Mutating a minibinder against a Lysinibacillus deaminase domain protein

The target is a CMP/dCMP-type deaminase domain-containing protein from Lysinibacillus mangiferihumi.

Target sequence: MNPRVDQHIIDKVAEARGQLSNKYKEKGNFAYAEVNISGIDKKDFYAHSGIHDASKKIPGAEEFSFKTDNPIFQATEAPNKAGQSFLRDVDTEYKILNDLADKIGTNYEVKGSIRLFTEKDTCDSCNLIIKQFDEKYPNITIEVIHNNDNSILPK

Starting binder, the first reference: QRRRISVFYAVLDEDGNIRLRLAPLEAAEEDYRRYRGRVYEFSERDFRRETFRELLEEAREFFRRQ

The predicted pose of the binder on its target:
């Protein structure tokens, strides 16, 4: 991570983690996307690897991106670091990009940029979701930033 | 309708971090100028077939030789 360029991302993640209970505050993987897309008012997207269900109303996670029953993008099975394959419909990148695609809808020509930060290196399934997003919205630039498997300390 | 050309590439920033980007051609051309010699372009086939971790390792190997 480059603090001169990415300090605001560090700050956003630290603040967001800090609002969560101890179950989540220093656990799992956290992703944040800085979004600048024409016609989309929401600029900050968040997802936590352990928070999937909006109906649970986890304090501090009210604005996060959650698993959806009606995804825009196809999830596939991919191994975790232990080699166990799961359907990757709950990864932080998957949740954020489906949430964003739902907001963009059919505006396939929209221009903009996404800076997608994740604390851990992306897994095999994350390439699939990013490729699908790029194919659907080819005029949006995507930058992927990772923190070499290190969590950002909460504030 | 009309398909834009997206470029898949890695940049090595001045602090040694590798950043992966998917961008339309015109945006990629600005990065090529800005980051001269610290850009590694992936083929579309490799991007479709390789994992993100494999792409990062490929870029690291390329930049190490620089």
């Amino acid at each position: 991570m480059n603090p001169r360029v990415d300090q605001h991302i560090i700050d956003k993640v630290a603040e967001a983690r800090g609002q969560l209970s101890n179950k989540y505050k220093e656990k799992g993987n956290f992703a944040y996307a800085e979004v600048n897309i024409s016609g989309i008012d929401k600029k900050d997207f968040y997802a936590h690897s352990g928070i999937h269900d909006a109906s649970k109303k986890i304090p501090g996670a009210e604005e996060f991106s959650f698993k959806t029953d009606n995804p825009i993008f196809q999830a596939t099975e991919a191994p975790n670091k232990a080699g166990q394959s799961f359907l990757r419909d709950v990864d932080t990148e998957y949740k954020i990009l489906n949430d964003l695609a739902d907001k963009i809808g059919t505006n396939y020509e929209v221009k903009g940029s996404i800076r997608l930060f994740t604390e851990k290196d992306t897994c095999d399934s994350c390439n699939l979701i990013i490729k699908q997003f790029d194919e659907k919205y080819p005029n949006i630039t995507i930058e992927v930033i990772h923190n070499n498997d290190n969590s950002i300390l909460p504030k | 309708q009309r398909r834009r050309i997206s470029v898949f590439y890695a940049v090595l920033d001045e602090d040694g971090n590798i950043r992966l980007r998917l961008a339309p051609l015109e945006a990629a051309e600005e990065d090529y100028r800005r980051y001269r010699g610290r850009v590694y372009e992936f083929s579309e086939r490799d991007f479709r077939r390789e994992t993100f971790r494999e792409l990062l390792e490929e870029a690291r190997e390329f930049f190490r030789r620089q």

All structures and binding outcomes here come from computation, not from experiments.

What happens when the binder's Asp15 goes to Gln and Leu20 to Val?

Result: Computed binding holds steady, and the reference stays. Loop residue 15 trades contact with target Asn2 for contact with target Arg4. Strand residue 20 keeps its hydrogen bond to target Val144, a link between backbones that valine can make too.

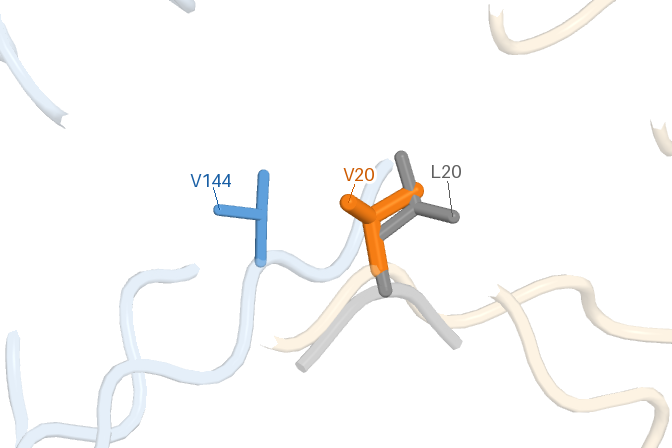
Leu20 to Val beside target Val144, with the old side chain gray, the new one orange and the target blue. These views use one predicted model apiece and draw its polar contacts as dashes; the description keeps to bonds found in a majority of the models.

What about Leu22 to Ile with Arg48 to Glu?

Result: The modelled interaction gets stronger, and this variant becomes the reference. On the binder's second strand, Ile22 keeps leucine's contacts and adds packing against target Ile130 and Ile142. In the second helix, Glu48 forms a salt bridge with target Lys131, which the like-charged arginine only grazed. Hydrophobic fit and charge pairing may both contribute.

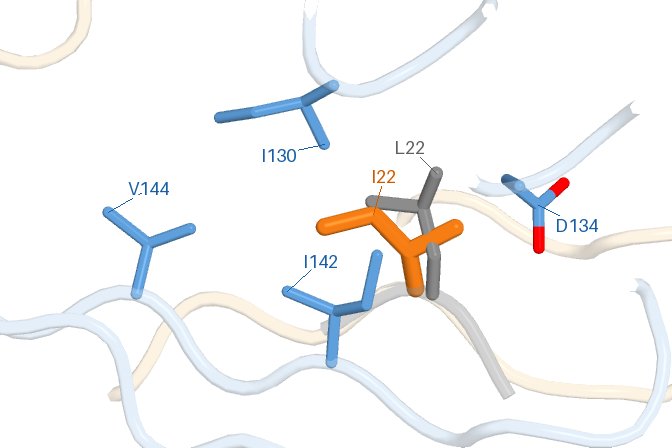
Leu22 to Ile among target Ile130, Asp134, Ile142 and Val144.

How do Asn17 to Ser and Phe47 to Gln fare?

Result: The pair underperforms in silico and is dropped. Strand residue 17 shifts from target Asn2 to Met1. In the second helix, Gln47 keeps a backbone hydrogen bond to target Asn127 but loses the ring's packing against Asn127 and Ile130, a plausible cost. Binder Glu44 also loses its salt bridge to target Lys131.

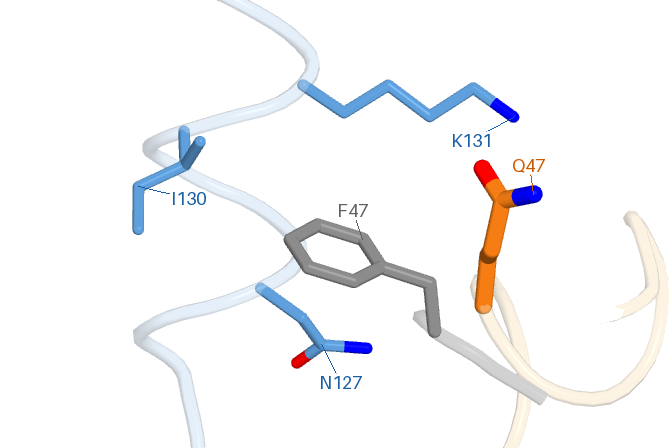
Phe47 to Gln near target Asn127, Ile130 and Lys131.

What follows from Pro24 to Gln and Phe52 to Tyr?

Result: Computed binding goes down sharply, so the reference stands. Strand residue Pro24 only brushes the target, whereas Phe52, in the third helix, rests against target Cys126, Asn127, Ile130 and Val144. An added hydroxyl might fit poorly there, but the variant cannot be placed reliably, so the cause is uncertain.

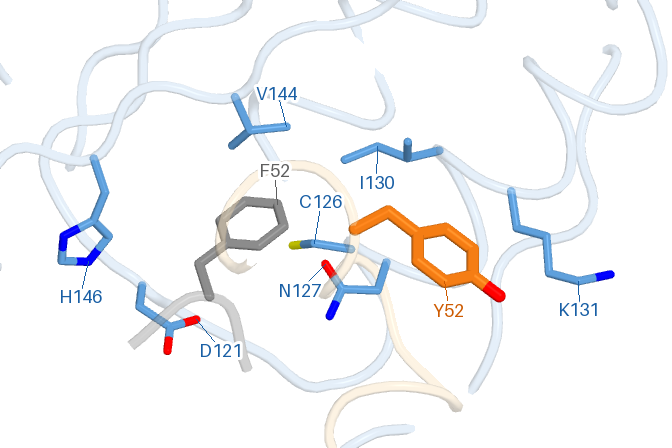
Phe52 to Tyr, overlaid on the reference pose, near target Cys126, Asn127, Ile130 and Val144.

And Arg2 to Ala with Leu20 to Gln?

Result: This variant is predicted to diminish binding greatly and is discarded. Its pose is too uncertain to read. Alanine removes a loop side chain that touches target Glu135 and Lys136, while glutamine puts a polar group on the strand paired with target Val144. Either could be responsible.

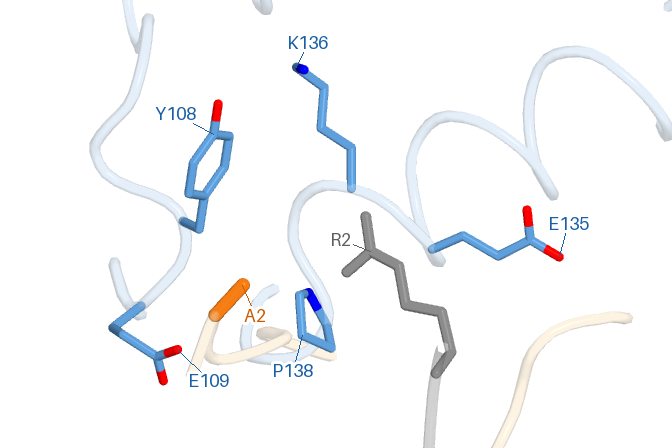
Arg2 to Ala, overlaid on the reference pose, near target Glu109, Glu135 and Lys136.

What do Asn17 to Tyr and Thr51 to Ser do?

Result: Computed binding goes up, and both mutations are kept. Where asparagine touched only target Asn2, the broad tyrosine ring lies across Met1, Asn2 and Pro3. In a binder loop, Ser51 hydrogen-bonds to target Asp121, which threonine hardly reached. Their contributions cannot be separated.

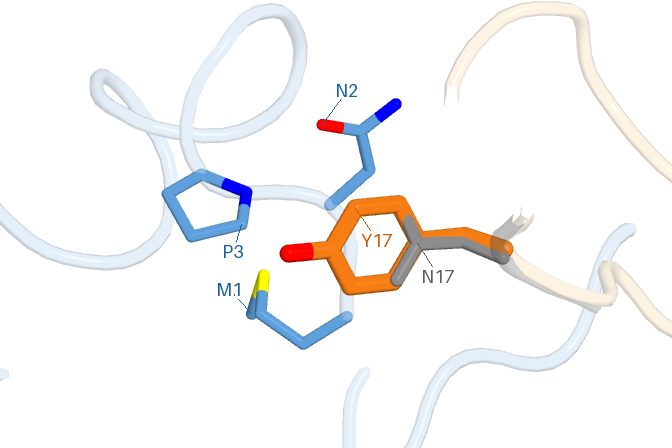
Asn17 to Tyr beside target Met1, Asn2 and Pro3.

How does the binder respond to Leu20 to Tyr and Pro24 to Glu?

Result: The modelled interaction gets weaker, and neither is kept. Tyr20 adds packing against target Val144, and Glu24 remains peripheral. Elsewhere, binder Ser51 loses its bond to target Asp121, and binder Arg2 its salt bridge to target Glu109, so the cost may be indirect.

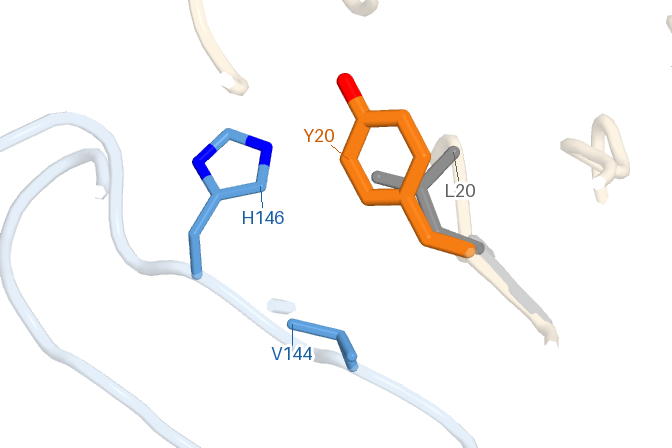
Leu20 to Tyr near target Val144 and His146.

What if Ser6 goes to Tyr and Phe52 to Lys?

Result: The variant underperforms by a wide margin in silico and is dropped. On the first strand, Tyr6 swaps serine's hydrogen bond to target Asp134 for packing and bonds to the target backbone around Pro138. Lys52 gains a salt bridge to target Glu93 but leaves Asn127 and Ile130. The new contacts do not explain the decline, though partly burying a charge could be costly.

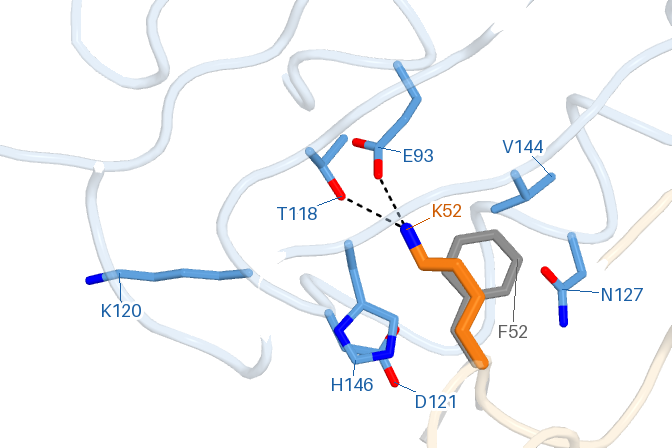
Phe52 to Lys among target Glu93, Thr118, Asp121, Val144 and His146.

What comes of Tyr17 to Asn and Glu48 to Arg?

Result: Computed binding falls steeply, so the reference keeps Tyr17 and Glu48. Asn17 gives up target Met1 and Pro3, while Arg48 loses packing against target Leu128 and the salt bridge to Lys131. This double reversal suggests that at least one of the two earlier mutations matters considerably.

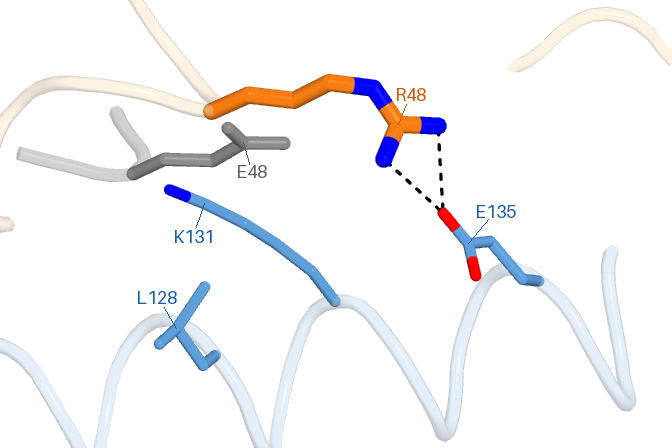
Glu48 to Arg near target Leu128, Lys131 and Glu135.

How about Glu50 to Leu with Phe52 to Val?

Result: The pair is predicted to boost binding and joins the reference. Loop residue 50 keeps its backbone hydrogen bond to target Asn127. Val52 leaves target Asn127 and Ile130 and sits against Val144 and His146, while binder Leu20 now also leans on Val144. A smaller side chain may let this region settle, though removing the charge at 50 could also help.

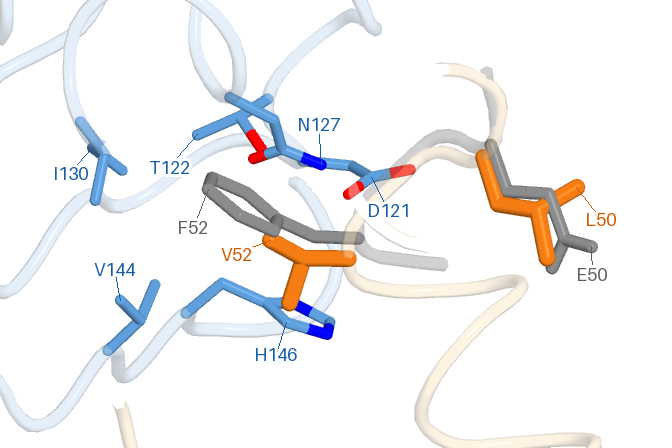
Phe52 to Val and Glu50 to Leu with target Asn127, Ile130, Val144 and His146.

What is the effect of Arg2 to Pro and Val52 to Asn?

Result: The modelled interaction is about as strong as before, and the reference stays. Neither residue at position 2 holds a steady contact. Asn52 replaces valine's packing with hydrogen bonds to target Thr122 and Asn127, suggesting that this position need not be hydrophobic.

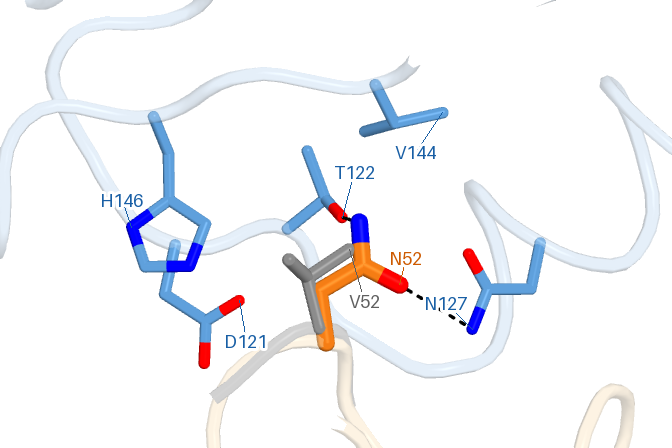
Val52 to Asn near target Thr122, Asn127, Val144 and His146.

Where do Ile22 to Leu and Ser51 to Met lead?

Result: Computed binding goes down, and both are set aside. Met51 gains contact with target Asp121 and Cys123, but Leu22 loses the packing against target Ile130 and Ile142. This mirrors the earlier gain with isoleucine and suggests that its shape fits better, although neither variant changes it alone.

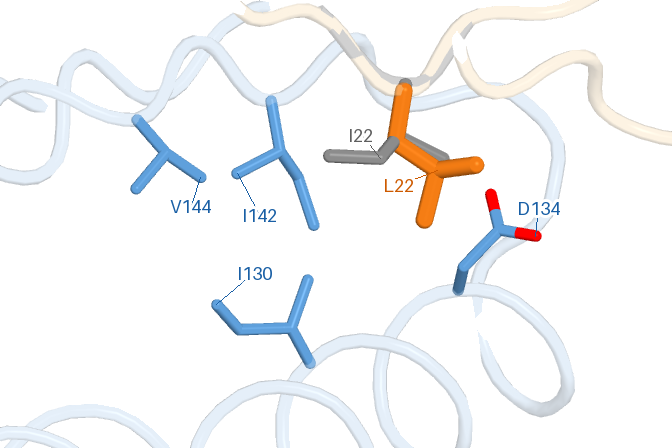
Ile22 to Leu among target Ile130, Asp134, Ile142 and Val144.

What happens with Ile5 to Arg and Glu41 to Ser?

Result: The variant roughly ties in silico and is not adopted. Loop position 5 and third-strand position 41 make no lasting target contact before or after.

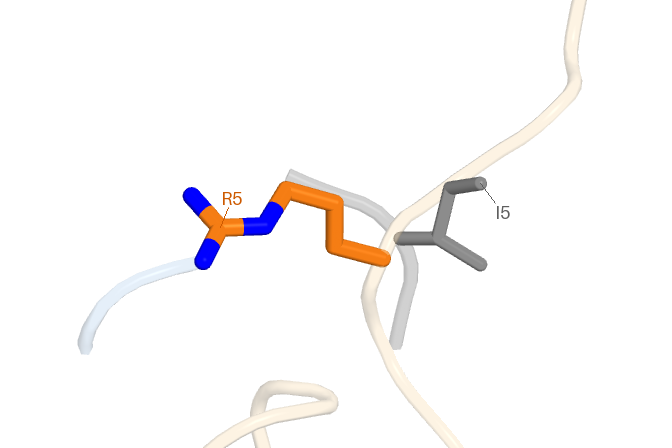
Ile5 to Arg, with no target residue close enough to draw.

How do Arg19 to Gln and Leu20 to Val perform?

Result: The modelled interaction gets much weaker, and the reference stands. On the second strand, Arg19 forms salt bridges with target Asp6 and Glu143, which neutral glutamine cannot replace. Val20 keeps its backbone bond to target Val144 but loses the packing. Since valine was tolerated in an earlier background, losing arginine is the likelier cause.

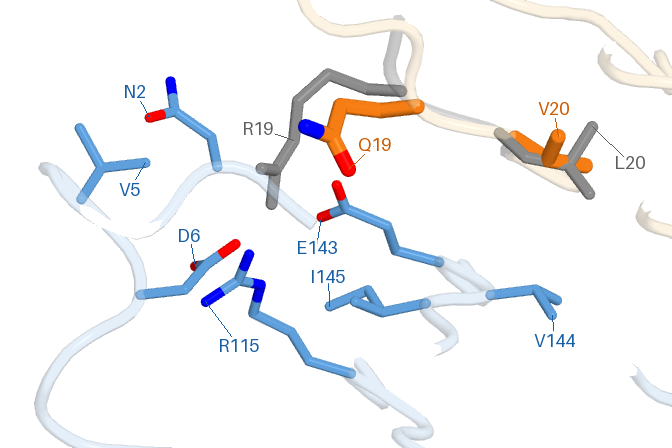
Arg19 to Gln and Leu20 to Val near target Asp6, Glu143 and Val144.

What about Ile5 to Arg with Tyr40 to Val?

Result: Computed binding is essentially unchanged, and so is the reference. Like position 5, third-strand position 40 has no stable hold on the target with either side chain.

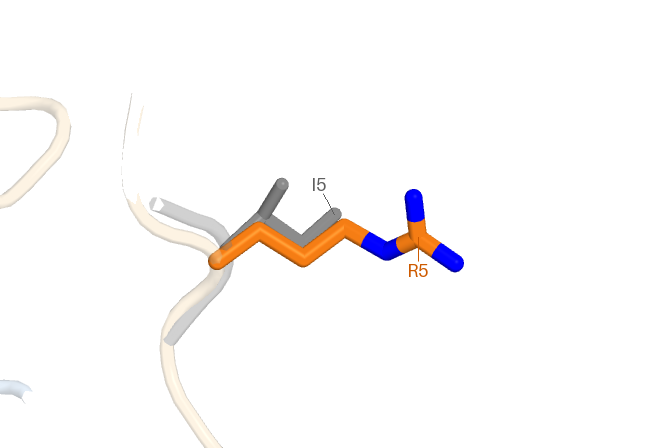
Ile5 to Arg, with no target residue in range.

And Ile5 to Arg with Phe62 to Tyr?

Result: Predicted binding stays level, and neither is carried forward. Residue 62, in the third helix, and residue 5 still make no steady target contact. Binder Leu20 loses its packing against target Val144 at no evident cost.

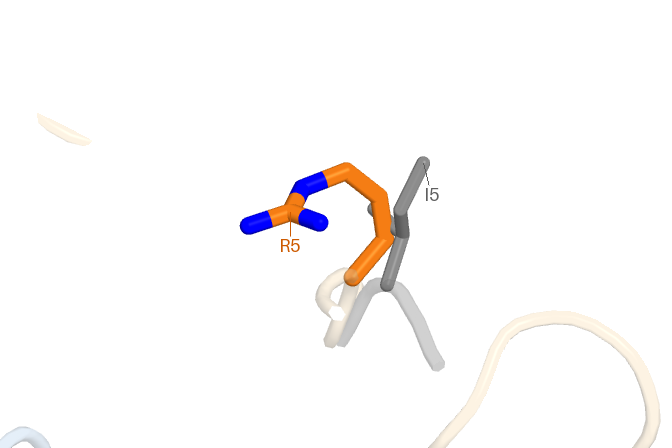
Ile5 to Arg, without any nearby target residue to show.

The best design overall carries Asn17 to Tyr, Leu22 to Ile, Arg48 to Glu, Glu50 to Leu, Thr51 to Ser and Phe52 to Val. It far outperforms the start in silico, and its interface is predicted with confidence.

Its sequence: QRRRISVFYAVLDEDGYIRLRIAPLEAAEEDYRRYRGRVYEFSERDFERLSVRELLEEAREFFRRQ

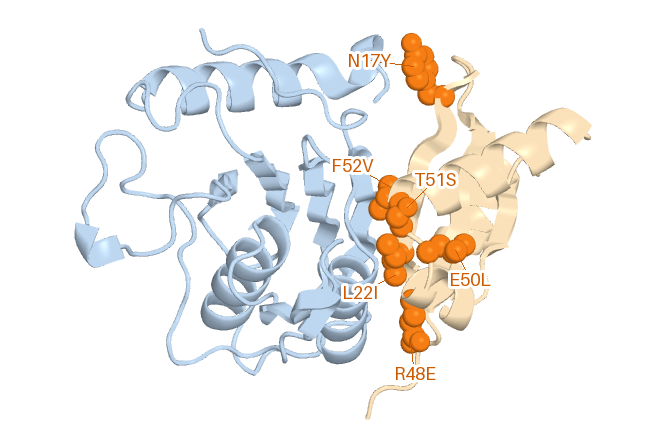
The final complex, with the target pale blue, the binder pale orange and mutated side chains as orange spheres.

The predictions favor a binder strand whose backbone, at positions 20 and 22, pairs with target Val144 and Ile142. Along it, they favor an aromatic Tyr17 over the target's first residues, a positive Arg19 for target Asp6 and Glu143, an aliphatic residue at 20, and Ile22 against target Ile130 and Ile142. In the binder's helices, they favor Phe47 against target Ile130, an acidic residue at 48 facing target Lys131, and a compact Val or Asn at 52.

They disfavor Gln at binder positions 19 or 47, Gln or Tyr at 20, Leu at 22, Arg at 48, and Tyr or Lys at 52. Variants replacing Ser6 or Pro24 also fare worse. Each warning rests on paired mutations, so the blame on any single residue remains an inference.